Researcher: The target is an HP0268 domain-containing protein from Helicobacter: MELKLAKNAHKSKVTTKTTCEDVLKKCTQGINIFYFDKENSHKDMQKACAFFQKAGHSTHLHEVRYGIDEESYIYELHII

The starting design is an 89-residue minibinder: GSEEEKKKEKFEKKKEILIKAFRDSEEELLKILESLPPKKQKKYMKEYVKQLIELFFDDDEDPEFIKLLEKILFREQEEILEKARRRRN

Modelled complex:
Amino acid sequence: MELKLAKNAHKSKVTTKTTCEDVLKKCTQGINIFYFDKENSHKDMQKACAFFQKAGHSTHLHEVRYGIDEESYIYELHII
Amino acid sequence: GSEEEKKKEKFEKKKEILIKAFRDSEEELLKILESLPPKKQKKYMKEYVKQLIELFFDDDEDPEFIKLLEKILFREQEEILEKARRRRN
């Protein structure tokens, strides 16, 4: 399953993608917090959470909003 | 000159976004911290601050501004850790 990583101001114009498997690998390396682009649907983010839960992790997913634009958000996912 | 002013303006905009992101995450952070042993809570919050800074700032930012921001966020971190302790009790 592919996931789109959140963009920041210095990244290239090309959307960066990852997979649930790659994220899980990073979790075993001690990385617990990940940011994903709003172009990932809520349904896809819930499926990703289920993947990590089946692998034995607790997940906490919520939206983080940019400053003044309430429609601009990214996903913040904690995998413990 | 104008290069310094441009860097300062860019930093202030990113700081505002980061503070809002941190504020919006507080309830989720409290839930997560409540699930962790106290000795792991501080480490987790340090990782969180580091990840937020990496998300909103690139490696060409003035290191002194980054250090100032880290100090501000670490103070907020201590307040959240205290709230997590009170909620456990």

How does it sit?

Modeller: Its first two helices lie against the target's strands and neighbouring loops. On helix 1, Ser25 hydrogen-bonds to target Glu76, and Ile32 rests on target His60, His78 and Ile80. On helix 2, Tyr44 and Tyr48 cover target Ile33 and His78, while Leu55 and Phe56 reach target Tyr35 and Tyr66, respectively. Every structure and binding outcome here is computed, not measured.

Researcher: What does K20E+L29Y+I32R do?

Modeller: Predicted affinity falls sharply, and the candidate has no reliable placement. Binder Lys20 and Leu29 only graze the target, whereas Ile32 covers target His60, His78 and Ile80. A charged arginine may suit that patch poorly, but no edit is isolated.

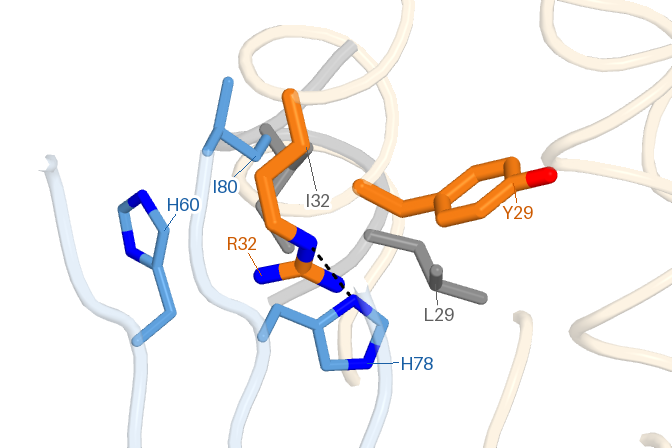
I32R and L29Y are shown near target His60, His78 and Ile80, with old side chains gray, new ones orange and target residues blue. The close-ups each come from a single predicted structure, whose polar contacts are dashed; a bond that most other predictions lack is treated as absent in the text.

Researcher: And Q51H?

Modeller: Predicted affinity holds about level, so the start remains the reference. The binder's histidine lies against target Ile33 and Tyr35, which glutamine only brushes. Binder Glu47 loses its hydrogen bond to the target's Asn32 backbone, perhaps cancelling the gain.

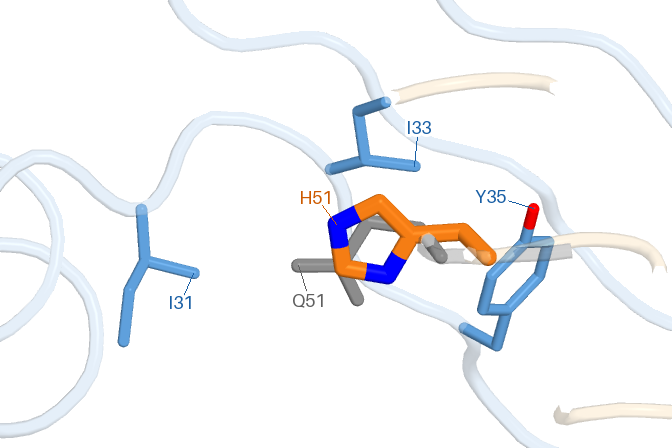
Q51H is shown with target Ile31, Ile33 and Tyr35.

Researcher: What about Y44L?

Modeller: It is predicted to weaken binding greatly, leaving no dependable pose. Binder Tyr44 lies across target Asn32, Ile33 and His78 and hydrogen-bonds to that histidine. Leucine lacks both the broad ring and the hydroxyl, and either loss could matter.

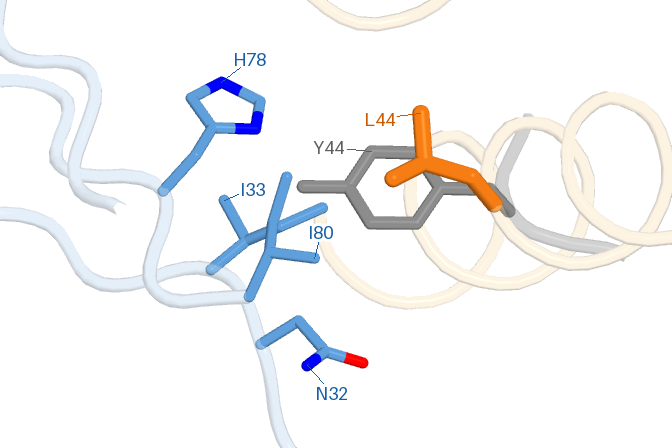
Y44L, laid onto the earlier design's pose, is shown with target Asn32, Ile33, His78 and Ile80.

Researcher: How does K14L+D24S fare?

Modeller: Predicted affinity rises, and this becomes the reference. In helix 1, Leu14 meets target His10, where lysine has no lasting contact. Asp24 only skims target Arg65, but the smaller serine settles against target Val64 and Arg65 and hydrogen-bonds to the arginine's backbone. Binder Ile17 and Lys20 also gain packing. Either edit could be responsible.

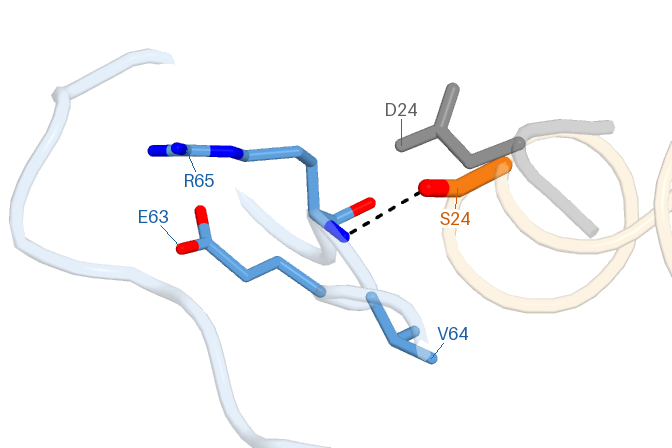
D24S is shown with target Glu63, Val64 and Arg65.

Researcher: What comes of I17W+A21V?

Modeller: The pair is predicted to weaken binding. Binder Trp17 keeps isoleucine's contact with target Tyr66 but loses His10. Binder Val21 presses on target Val64 and Tyr66, which alanine hardly reaches, while Ser24 loses its packing on target Arg65. The added bulk may unsettle helix 1.

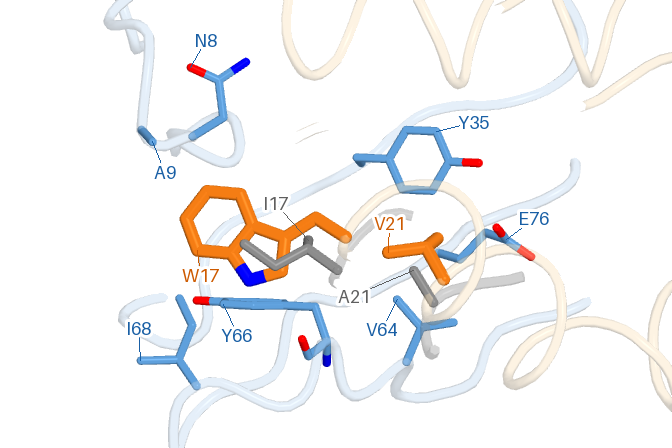
I17W and A21V are shown with target residues including Val64, Tyr66 and Ile68.

Researcher: And A21M+E47F+Y48H?

Modeller: Predicted affinity drops. Binder Met21 reaches target Val64, Tyr66 and Ile74 and forms a backbone hydrogen bond with Arg65, while Phe47 adds packing on target Ile33. However, binder His48 keeps tyrosine's bond to target Glu76 without its packing on His78, and binder Ile17 leaves target His10. The cost can't be assigned to one edit.

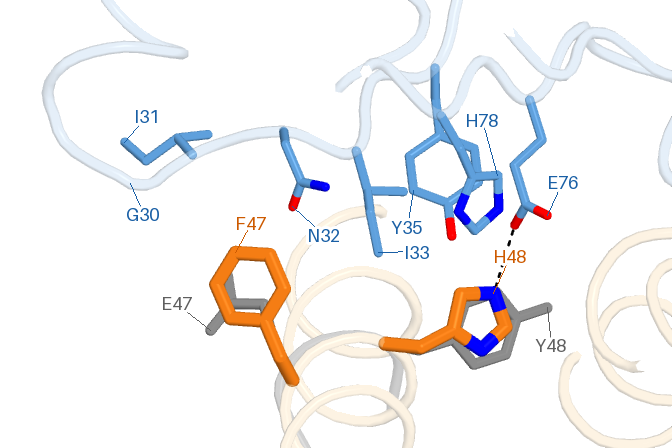
Y48H and E47F are shown with target residues including Ile33, Glu76 and His78.

Researcher: What does K20M do?

Modeller: It is predicted to strengthen binding and is carried forward. Like lysine, the binder's methionine lies along target Tyr66 and Gly67, but it also packs against Arg65. Binder Ala21 gains a backbone hydrogen bond with that arginine. An uncharged chain is plausibly a better neighbour for the target's positive charge.

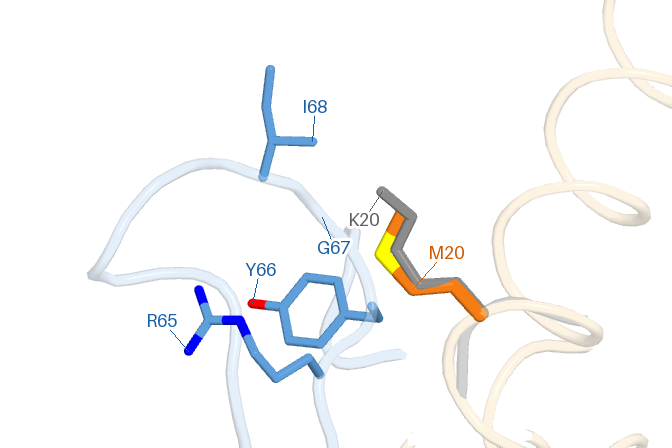
K20M is shown with target Arg65, Tyr66, Gly67 and Ile68.

Researcher: How about Y48K?

Modeller: Predicted affinity falls. The binder's lysine forms a salt bridge with target Glu76, but gives up tyrosine's packing on target Ile33, Glu76 and His78. The charge pair apparently doesn't repay the loss of the ring.

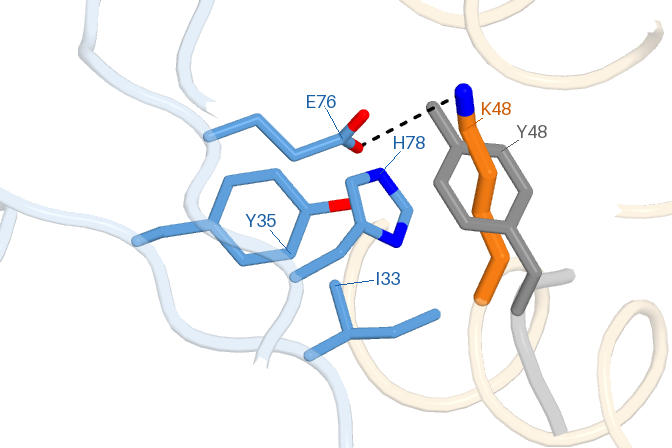
Y48K is shown with target Ile33, Tyr35, Glu76 and His78.

Researcher: And A21L?

Modeller: This edit is predicted to weaken binding. Leucine touches target Val64, Arg65, Tyr66 and Ile74, yet alanine's backbone bond to Arg65 disappears. So do the hydrogen bonds from binder Ser25 to target His62 and binder Tyr48 to target Glu76. The larger side chain probably disturbs how the helices sit.

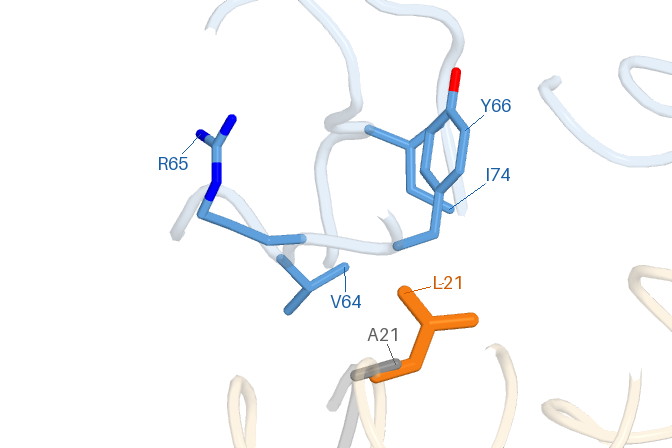
A21L is shown with target Val64, Arg65, Tyr66 and Ile74.

Researcher: What happens with E28T+F56L+F74T?

Modeller: Predicted affinity declines. Binder Thr28 trades glutamate's hydrogen bond to target His60 for one to His62 and broadens its packing. Binder Leu56 only skims target His10 and Tyr66, where phenylalanine packs, a plausible source of the loss. Binder position 74, in helix 3, has no lasting target contact either way.

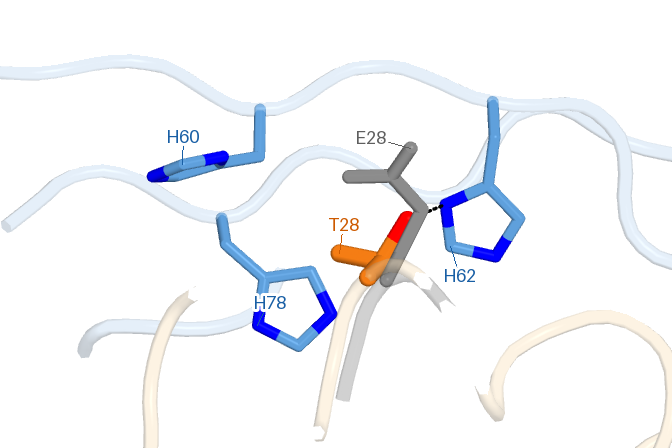
E28T is shown with target His60, His62 and His78.

Researcher: What about L29M?

Modeller: It is predicted to weaken binding. Both side chains merely graze target His78, so direct contacts explain little. Binder Ile32 does lose its packing on target Ile80, suggesting an indirect effect.

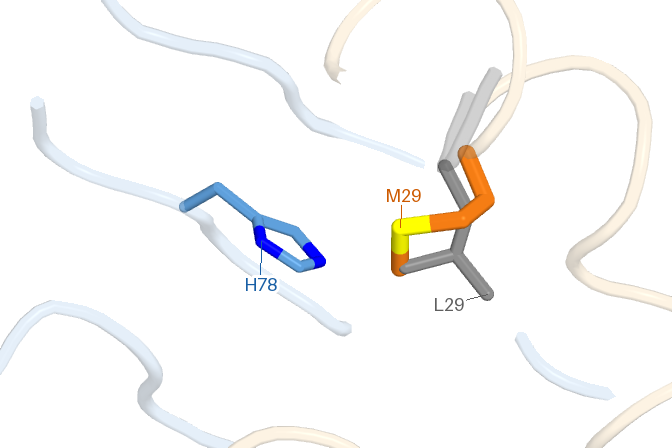
L29M is shown with target His78.

Researcher: And A21K+I32Y?

Modeller: Predicted affinity falls steeply, and the binder shifts position. Its Lys21 loses the backbone bond to target Arg65, and Tyr32 keeps target Ile80 but loses His60 and His78. Binder Met20 also leaves target Tyr66. Either larger residue might force the move.

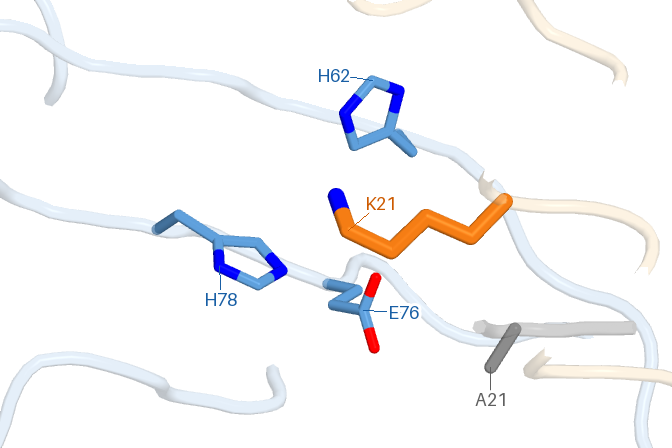
A21K is shown with target His62, Glu76 and His78, with the old binder laid onto the new pose.

Researcher: How does A21Q fare?

Modeller: It is predicted to weaken binding severely. Glutamine touches target Val64, but the backbone bond to Arg65 goes, as does the packing of binder Ile17 on target His10 and binder Met20 on target Tyr66. I infer that this spot has little room, and that a polar side chain adds a further cost.

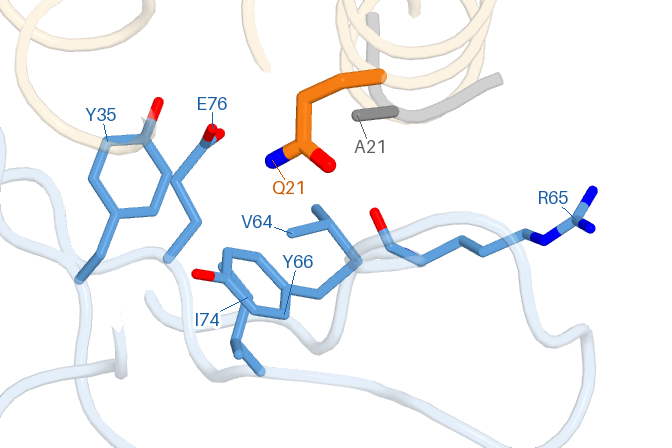
A21Q is shown with target residues including Val64, Arg65 and Tyr66.

Researcher: What does F56L do alone?

Modeller: Predicted affinity falls. Leucine retains target Tyr66 but loses phenylalanine's packing and backbone hydrogen bond with target His10. Binder Leu55 also loses its backbone bond to target Asn8. The ring seems to help seat the end of helix 2 against this loop.

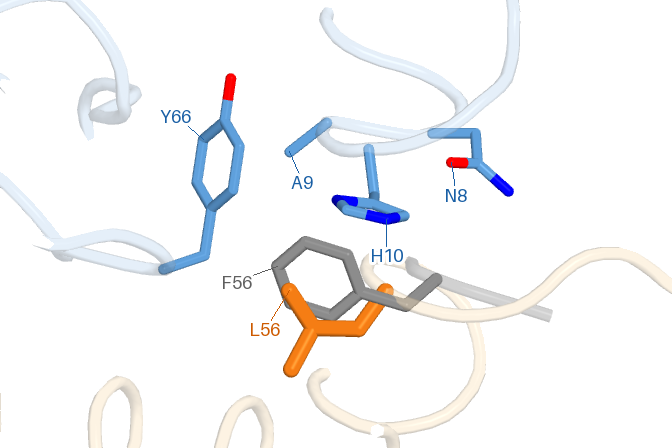
F56L is shown with target Asn8, Ala9, His10 and Tyr66.

Researcher: And E54S+L55A+F57L?

Modeller: Predicted affinity rises, making this candidate the reference. Binder Ser54 hydrogen-bonds to target Lys7, which glutamate scarcely touches. Binder Ala55 gives up target Ile74 but keeps Tyr35 and makes backbone bonds to Ala9 as well as Asn8. Binder Leu57, in the following loop, gains a backbone bond to target Asn8. Smaller side chains may let the backbones approach, though no edit is isolated. The gain comes despite binder Tyr48 losing its bond to target Glu76.

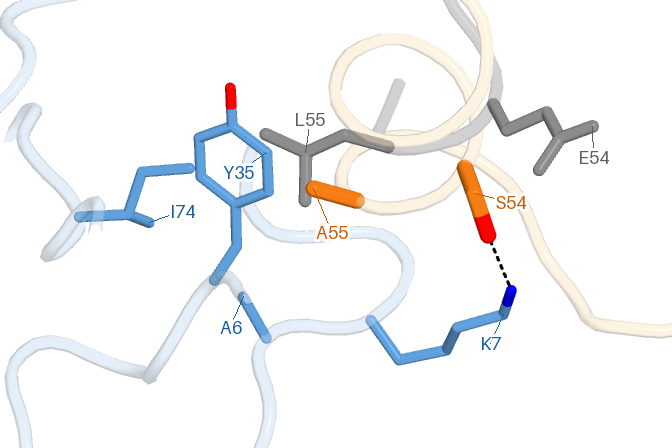
L55A and E54S are shown with target Ala6, Lys7, Tyr35 and Ile74.

Researcher: What about M20A+E47D+D59E?

Modeller: Together they are predicted to weaken binding. Binder Ala20 keeps target Tyr66 but loses Gly67. In the reference, binder Glu47 lies along target Ile31, Asn32 and Ile33, hydrogen-bonding to the backbone there, and the shorter aspartate hardly reaches. Binder Glu59 preserves the salt bridge to target Lys7, so the shortened side chains are the likelier causes.

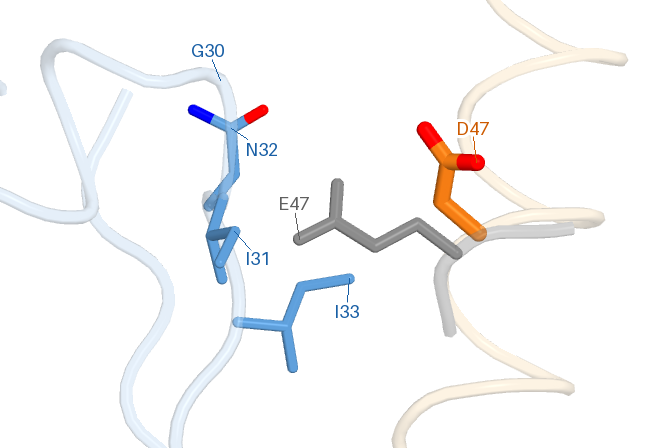
E47D is shown with target Gly30, Ile31, Asn32 and Ile33.

Researcher: And L36M?

Modeller: Predicted affinity is essentially unchanged, and the reference stays. Neither side chain at this binder loop position has a lasting target contact. Binder Ser54 loses its bonds to target Lys7, with no evident cost.

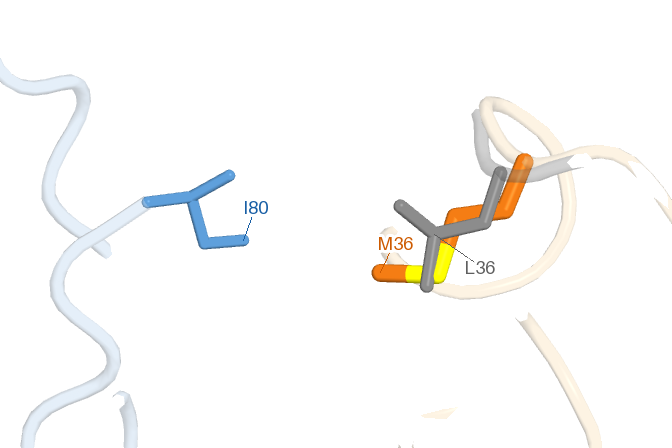
L36M is shown with target Ile80.

Researcher: How does E47D+L52V+A55N fare?

Modeller: Predicted affinity drops. Binder Asp47 loses glutamate's hold on the target, and Val52 only brushes target Tyr35, where leucine packs. Binder Asn55 gains a hydrogen bond to the target's Ala6 backbone but loses the one to Ala9. Aspartate again seems too short, though any of the edits could contribute.

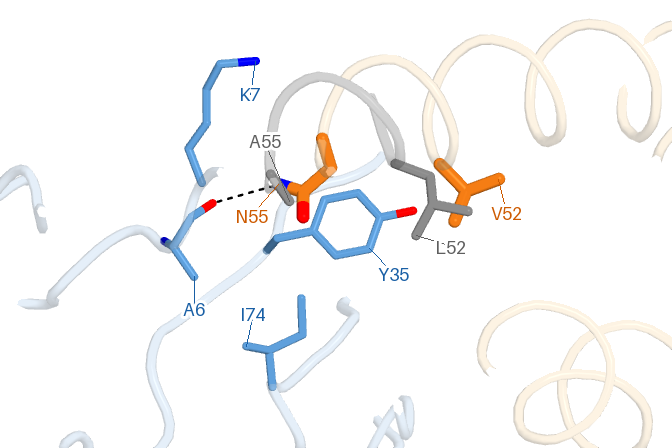
A55N and L52V are shown with target Ala6, Lys7, Tyr35 and Ile74.

Researcher: Which design comes out best overall?

Modeller: The one carrying K14L+K20M+D24S+E54S+L55A+F57L. Its predicted affinity is far above the start's, and its interface is modelled with confidence.

Its sequence is: GSEEEKKKEKFEKLKEILIMAFRSSEEELLKILESLPPKKQKKYMKEYVKQLISAFLDDDEDPEFIKLLEKILFREQEEILEKARRRRN

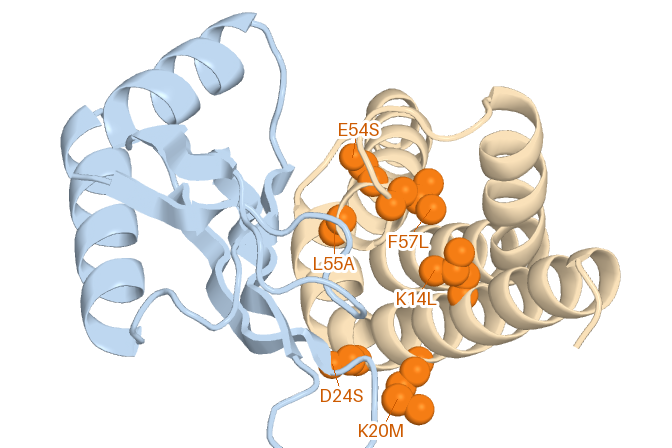
The whole final complex is shown with the target pale blue, the binder pale orange and side chains that differ from the start as orange spheres.

Researcher: So what does this target want from a binder?

Modeller: On helix 1, the predictions favor Ile17 and an uncharged Met20 against target Tyr66, a small Ala21 beside them, and Ser24 bonding to the target's Arg65 backbone. Binder Ser25 meets target Glu76, and Ile32 covers target His60, His78 and Ile80, although its replacements appear only alongside other edits.

On helix 2, they favor tyrosines at 44 and 48 over target Ile33, a glutamate at 47 long enough to reach the target's backbone, Leu52 on target Tyr35, and Phe56 against target His10 and Tyr66. As a group, binder Ser54, Ala55 and Leu57 suit backbone bonding with the target loop from Lys7 to Ala9, where binder Asp59 adds a salt bridge.

They argue against enlarging binder Ala21, replacing the rings at 44, 48 or 56 with non-aromatic chains, and swapping Leu29 for methionine. Shortening Glu47 also looks unfavorable, though that edit never appears alone. New contacts at an edited position often come with lower predicted affinity when existing ones are lost elsewhere.